Q: What surface does this minibinder cover on its target, sulfide:quinone oxidoreductase from Alphaproteobacteria?

The target sequence: MMDIRKIDDRISVSPQIEPGDVAELAAQGYRSIICNRPDGEEAGQPDHAQIAAAAEEAGLTFVTLPVTPGQMNAALVAEFGAAMEQLPTPVLAYCRSGTRSATAWALSQSGRKGRDEILLAARQAGYDLSGIAGALRDPG

The starting binder: MTIEEFLEIFNREMNKAERAELKEQGIDPSDDEKAREVLDKAFDKFVPSFAPVLRREQREQRRRR

This is the structural model for those sequences.
């Protein structure tokens, strides 16, 4: 059973999904999937290619933007932001628990959405990102 | 603080938190699969606890500059 954590109208995050979940994402109206989880993190973890194949069959756009804990970089954050501007929405982004996906999203929206708006949207989805509040900048 | 400066501090402190978690659980860092599972979960614990660390770093940068 999928555990979808809605951030706003354009993006939700989730813990690890299975290839069999992808048809349900399509049925719920998701148009794109972002995989933020590097392959090989956990025994039994589906490779991103298995999810990508299921996405192709279901007509969803699929991209990978792997986030390794302790190795998040500015290029990754910029790529996540670009994906949000270019991919068909709504987007489902996943990693192991959704936290890395939510963190990357929040950082990518810095300067584009208000800091409190970003933090509230993440909190609404179940993610306490107050620890990175100091890195988020209001528009302007 | 630039995004690059933020991420340098964030990654450094995350790596410290990961090492501490492995030690707490008695997991050999060379056991790649077990270590990766622990490090992945440590991220969830780390993010909410990072605010005091970042505030301290920002104060120190101001004092050093």
């Amino acid at each position: 059973m999928m555990d979808i954590r809605k951030i706003d109208d354009r993006i939700s995050v989730s813990p690890q999904i299975e290839p069999g979940d992808v048809a349900e994402l399509a049925a719920q109206g998701y148009r794109s999937i972002i995989c933020n989880r590097p392959d090989g993190e956990e025994a039994g973890q589906p490779d991103h290619a298995q999810i990508a194949a299921a996405a192709e069959e279901a007509g969803l756009t699929f991209v990978t933007l792997p986030v390794t804990p302790g190795q998040m970089n500015a290029a990754l954050v910029a790529e996540f932001g670009a994906a949000m501007e270019q991919l068909p929405t709504p987007v489902l982004a996943y990693c192991r628990s959704g936290t890395r996906s939510a963190t990357a999203w929040a950082l990518s929206q810095s300067g584009r959405k208000g800091r409190d708006e970003i933090l509230l949207a993440a909190r609404q989805a179940g993610y306490d990102l107050s620890g990175i509040a100091g890195a988020l900048r209001d528009p302007g | 603080m630039t995004i690059e400066e933020f991420l340098e501090i964030f990654n450094r402190e995350m790596n410290k938190a990961e090492r501490a978690e492995l030690k707490e659980q008695g997991i050999d860092p060379s056991d790649d699969e077990k270590a990766r599972e622990v490090l992945d979960k440590a991220f969830d614990k780390f993010v909410p606890s990072f605010a005091p660390v970042l505030r301290r770093e920002q104060r120190e940068q101001r004092r050093r500059r």

A: Two binder helices cover the target's acidic loop around Glu41, its loop from Pro69 to Asn73, a basic patch at Arg96 and Arg100, and a nonpolar stretch near Ile132. All structures and binding changes here are computed predictions, not observations.

Q: Binder Glu37 lies near target Glu42, binder Lys41 and Asp44 meet target Arg96, and binder Gln58 has no stable partner. True or false: E37S+K41Q+D44G+Q58V weakens predicted binding.

A: False; it barely shifts, so the start remains the running best. Asp44's salt bridge and hydrogen bonds vanish, but so does a like-charge pairing with target Glu42, which may compensate.

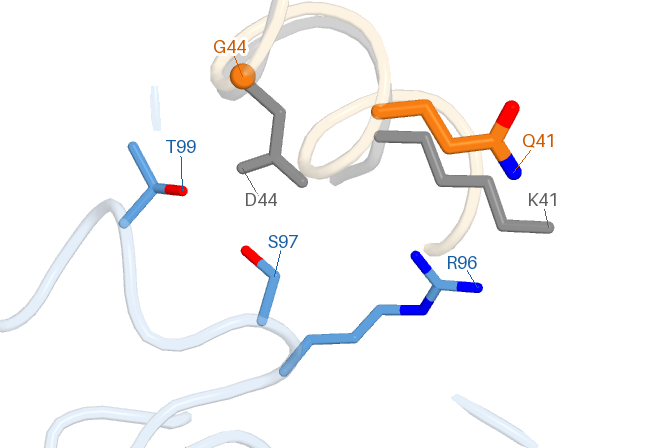
D44G and K41Q near target Arg96, Ser97 and Thr99, with old side chains gray, new ones orange and target residues blue. Only one of the repeated predictions is pictured each time, with dashes for its possible hydrogen bonds; the text follows the consensus of the predictions, so the two can differ.

Q: Binder Asn11 hydrogen-bonds to the target backbone at Gln71 and Met72, and Arg36 at Gly40. Binder Leu39 grazes target Pro69, while Phe43 nestles against it. Will N11L+R36S+L39Y+F43A let the binder engage more strongly?

A: No, less strongly in the prediction, and no reliable pose emerges. Losing the hydrogen bonds or the aromatic ring could be responsible.

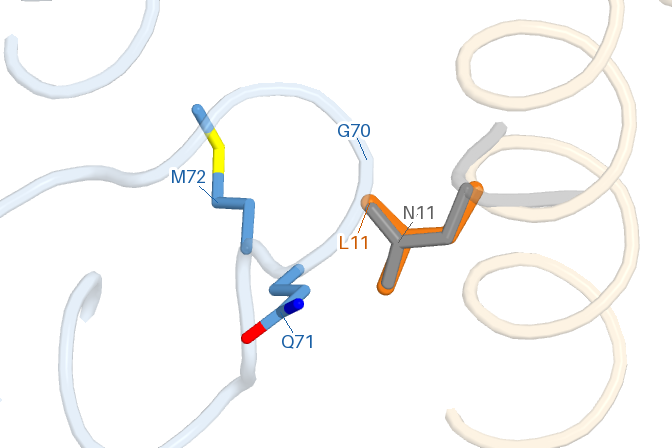
N11L overlaid on the earlier pose, beside target Gly70, Gln71 and Met72.

Q: Binder Leu7 rests on target Met72 to Ala74, and binder Val47 on target Thr99 and Leu129. If the binder carried L7I+N11W+E37Y+V47M, also replacing Asn11 and Glu37, would binding get stronger?

A: No, it is predicted to weaken sharply. The placement is uncertain, but tryptophan probably cannot reproduce Asn11's hydrogen bonds.

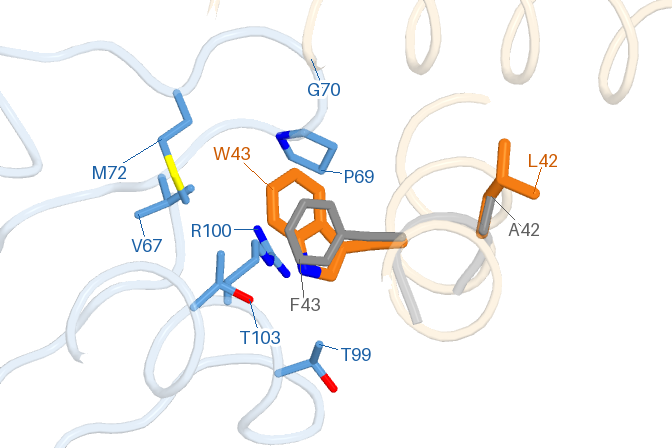
F43W and A42L belong to the variant discussed next, shown near target Pro69, Met72 and Arg100.

Q: Binder Phe6 touches target Leu107, Ile132 and Ala135, and binder Phe43 sits among target Pro69, Met72, Thr99, Arg100 and Thr103. Binder Glu18 skims the target, and Ala42 lacks a partner. In what direction, if any, would F6L+E18Q+A42L+F43W move binding?

A: No direction; predicted binding stays put. Binder Leu6 keeps only target Ala135, while tryptophan keeps Phe43's neighbours, suggesting room for a larger ring. Neither this variant nor the one carrying V47M is kept.

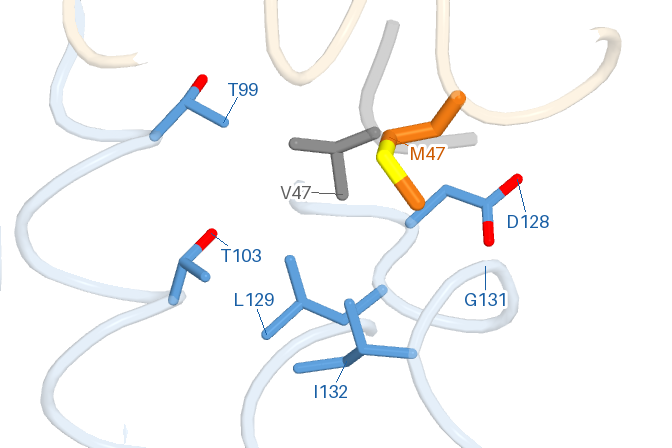
V47M overlaid on the earlier pose, near target Thr99, Leu129 and Ile132.

Q: Binder Glu33 brushes the acidic loop, and binder Leu54 touches target Gly134. True or false: N11F+E33W+V47G+L54S, again replacing Asn11 and Val47, makes a weaker binder.

A: True, modelled binding weakens, with no dependable pose. Besides the loss of Asn11's amide, glycine may loosen the second helix.

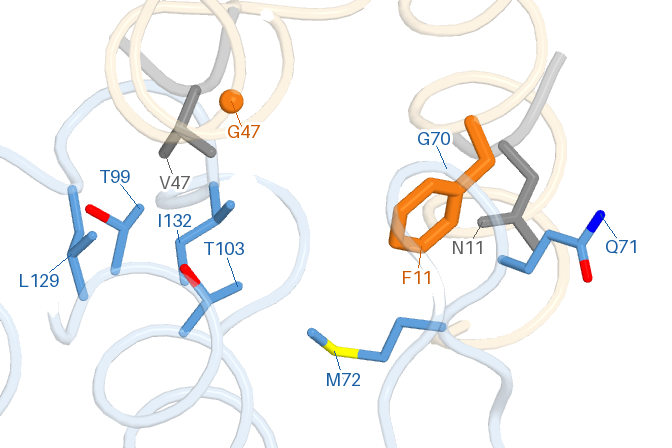
N11F and V47G near target Gln71, Met72, Thr99 and Leu129.

Q: Binder Phe10, beside Asn11, leans on target Ile132. Will F10L+N11S let the binder engage more strongly?

A: No, less strongly by prediction, and its position is unresolved. Serine may be too short to replace asparagine, though the smaller Leu10 could also matter.

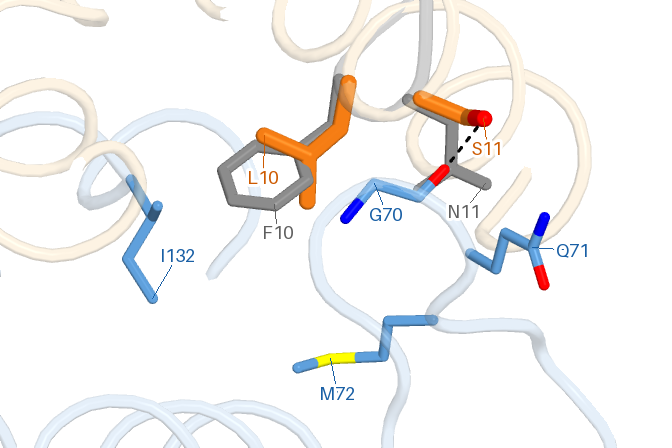
N11S and F10L near target Gln71, Met72 and Ile132.

Q: Binder Met14 touches target Gly70, and binder Asp40 forms salt bridges with target Arg37, Arg96 and Arg100. If the binder carried N11I+M14V+D40T+L54F, would binding get stronger?

A: No, computed binding falls steeply, leaving no trustworthy pose. The new beta-branched residues suit helices poorly and probably sacrifice polar contacts.

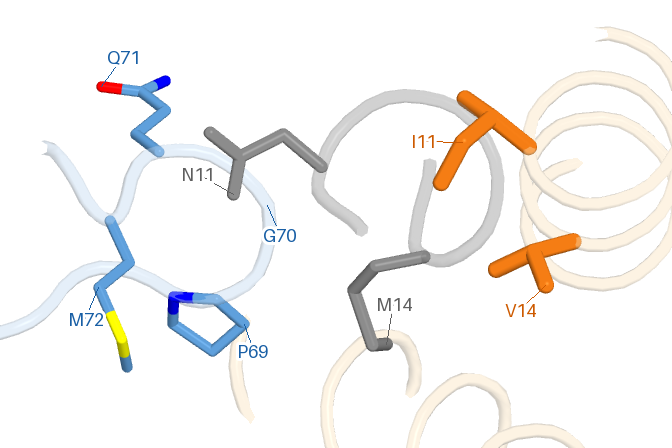
N11I and M14V overlaid on the earlier pose, along target Pro69 to Met72.

Q: Binder Asn15 hydrogen-bonds to the backbone of target Gly70. Which way, if any, would N15I move binding?

A: Neither way, in the prediction. Isoleucine only grazes that glycine, so the bond seems dispensable.

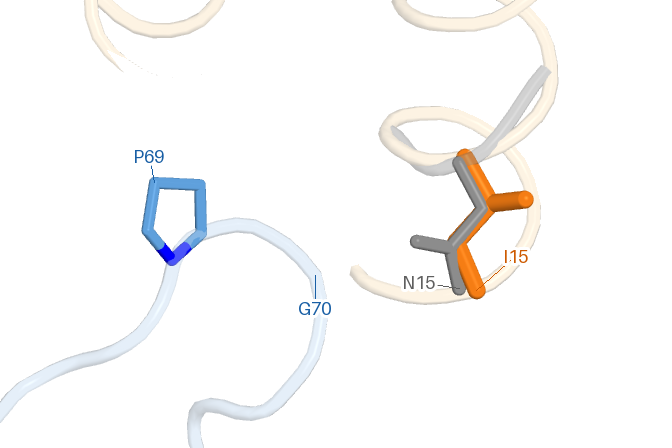
N15I beside target Pro69 and Gly70.

Q: Binder Glu4 rests on target Ala74. True or false: E4K weakens binding.

A: False; predicted binding hardly changes. Lysine finds no lasting partner, suggesting a peripheral position. The start is still the running best.

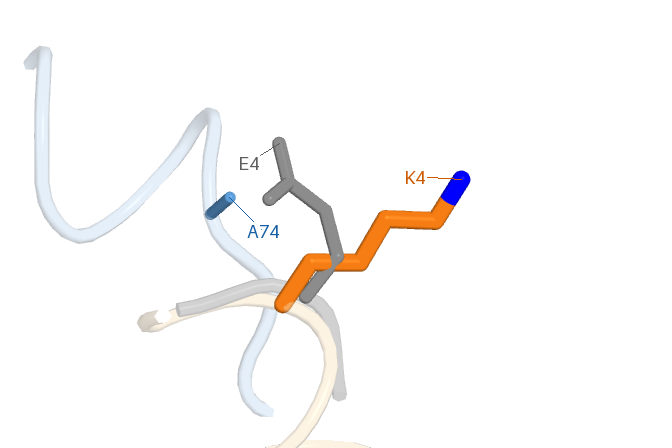
E4K beside target Ala74.

Q: Binder Glu33 skirts the acidic loop, and binder Asp40, despite its salt bridges, lies near target Glu41. Will E33Q+D40A let the binder engage more strongly?

A: Yes, more strongly as modelled, making this the running best. Binder Gln33 hydrogen-bonds to target Glu41's backbone, and Ala40 touches that same residue. Removing negative charge near the acidic loop may outweigh the lost bridges, though neither mutation is isolated.

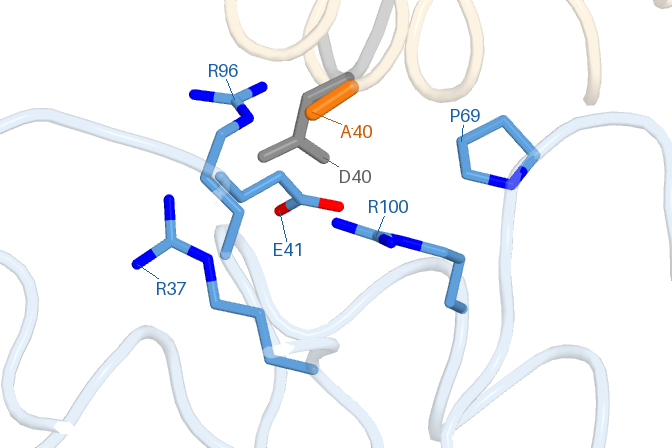
D40A among target Arg37, Glu41, Arg96 and Arg100.

Q: Binder Glu18 now lies against target Pro69. If the binder carried E18Y, would binding get stronger?

A: Yes, much stronger by prediction, and E18Y is carried forward. Tyrosine has no stable target contact. Binder Leu39 settles on target Pro69 while some other packing is lost, so the contacts do not explain the gain.

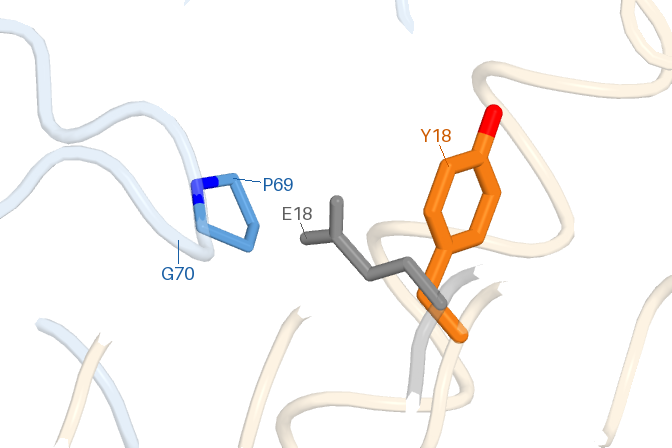
E18Y near target Pro69 and Gly70.

Q: Binder Pro48 meets target Asp128. In what direction, if any, would P48S move binding?

A: Downward, as computed. Serine scarcely reaches that aspartate; despite contacts gained elsewhere, proline's packing or its shaping of the helix may be missed.

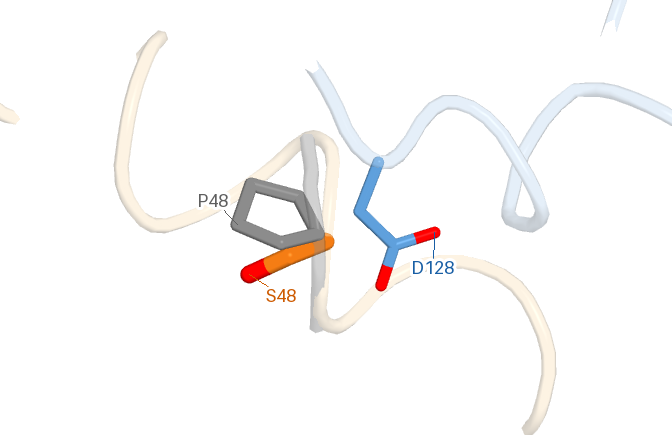
P48S beside target Asp128.

Q: Binder Leu7 touches target Met72 and Asn73, and binder Asn15 still bonds to target Gly70. True or false: L7P+N15A weakens binding.

A: True, predicted binding is far weaker. Pro7 keeps only target Asn73, and Ala15 loses contact. Since N15I is tolerated, proline distorting the first helix is the likelier cause.

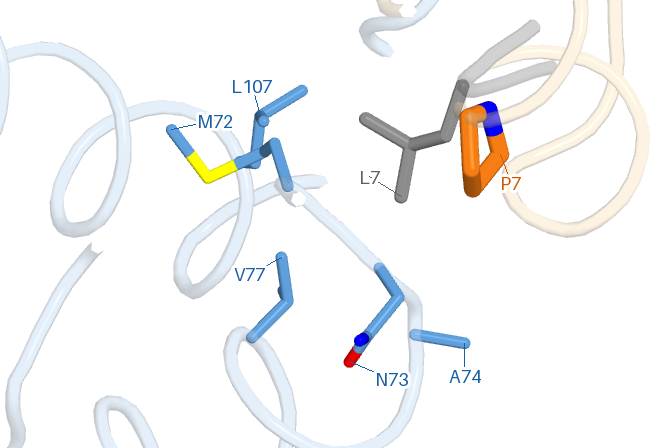
L7P near target Met72, Asn73 and Ala74.

Q: Binder Arg36 hydrogen-bonds to target Gly40's backbone. Will R36A let the binder engage more strongly?

A: No, less strongly in the model. Alanine touches target Glu41 but gives up that bond and a positive charge that probably suits the acidic loop.

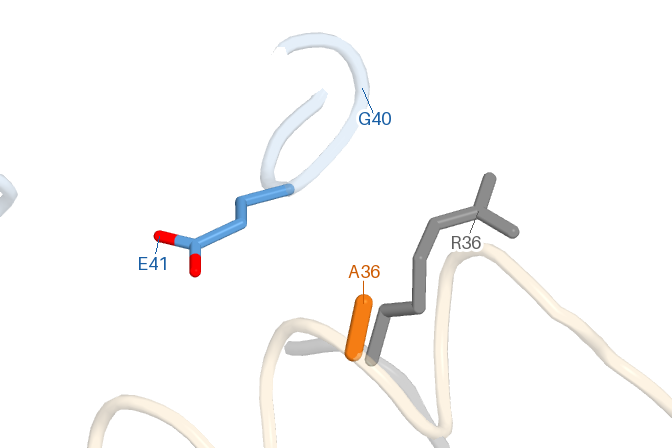
R36A beside target Gly40 and Glu41.

Q: Around binder Arg36, Gln33 now only brushes the acidic loop, Glu37 touches target Glu42, and Leu39 touches target Pro69. If the binder carried Q33L+R36A+E37N+L39R, would binding get stronger?

A: Yes, it is predicted to, and this becomes the running best. Leu33 covers target Glu41 to Ala43, while Asn37 and Arg39 hydrogen-bond to the target backbone at Glu41 and Pro69, respectively. R36A alone is unfavourable, so its companions presumably compensate.

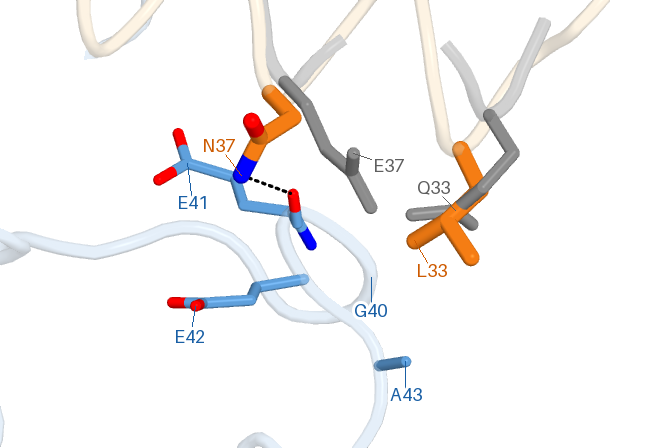
Q33L and E37N along target Gly40 to Ala43.

Q: Binder Phe6 touches target Ile132 and Ala135. Binder Leu33 covers the acidic loop, Ala40 grazes it, and Phe43 occupies its pocket. Which way, if any, would F6Q+L33H+A40I+F43P move binding?

A: Steeply downward in the prediction, without a credible pose. Both rings disappear and proline may disrupt the second helix.

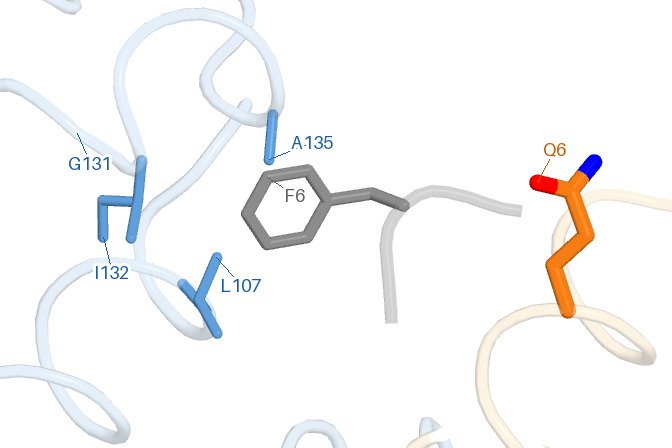
F6Q overlaid on the earlier pose, near target Leu107, Ile132 and Ala135.

Q: Binder Ala51 skims target Ser130 and Gly131, and binder Arg65 has no regular partner. True or false: A51E+R65Q weakens binding.

A: False; modelled binding barely shifts, and the running best stands. Glu51 reaches target Gly131, apparently to little effect.

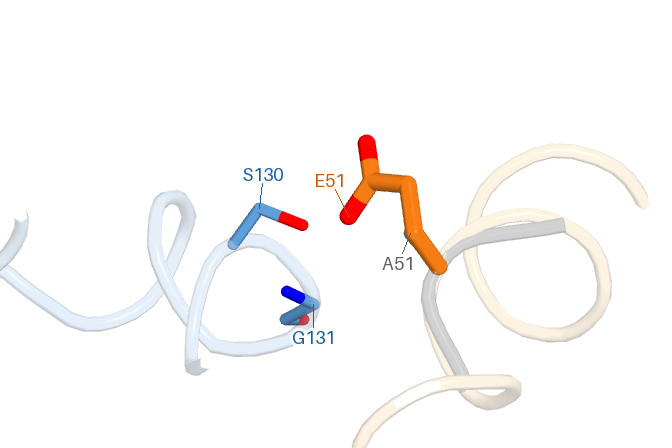
A51E beside target Ser130 and Gly131.

Q: Which design is best overall?

A: The one carrying E18Y+Q33L+R36A+E37N+L39R+D40A, with position 33 passing from glutamate through glutamine to leucine. Its predicted binding is far stronger than the start's, with a confidently modelled interface.

Its sequence: MTIEEFLEIFNREMNKAYRAELKEQGIDPSDDLKAANVRAKAFDKFVPSFAPVLRREQREQRRRR

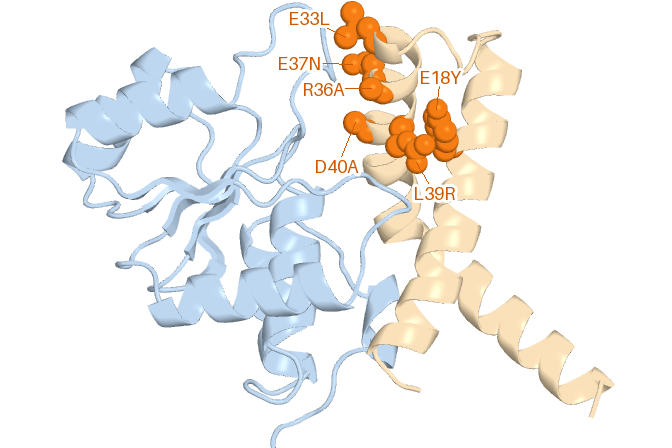
The final complex, with the target pale blue, the binder pale orange and side chains that differ from the start as orange spheres.

Q: What does this target want from a binder?

A: On the binder's first helix, the predictions favor nonpolar residues at 6, 7 and 10, and Asn11 bonding to the target backbone. Every variant replacing Asn11 fares worse, though always with other mutations present. Tyr18 helps for unclear reasons.

On the second helix, they favor an aromatic ring at 43, proline at 48, and, as a group, uncharged residues at 33, 37 and 40 facing the acidic loop, with Arg39 reaching target Pro69. They argue against new prolines at helical contact positions and against removing Arg36 without compensating contacts.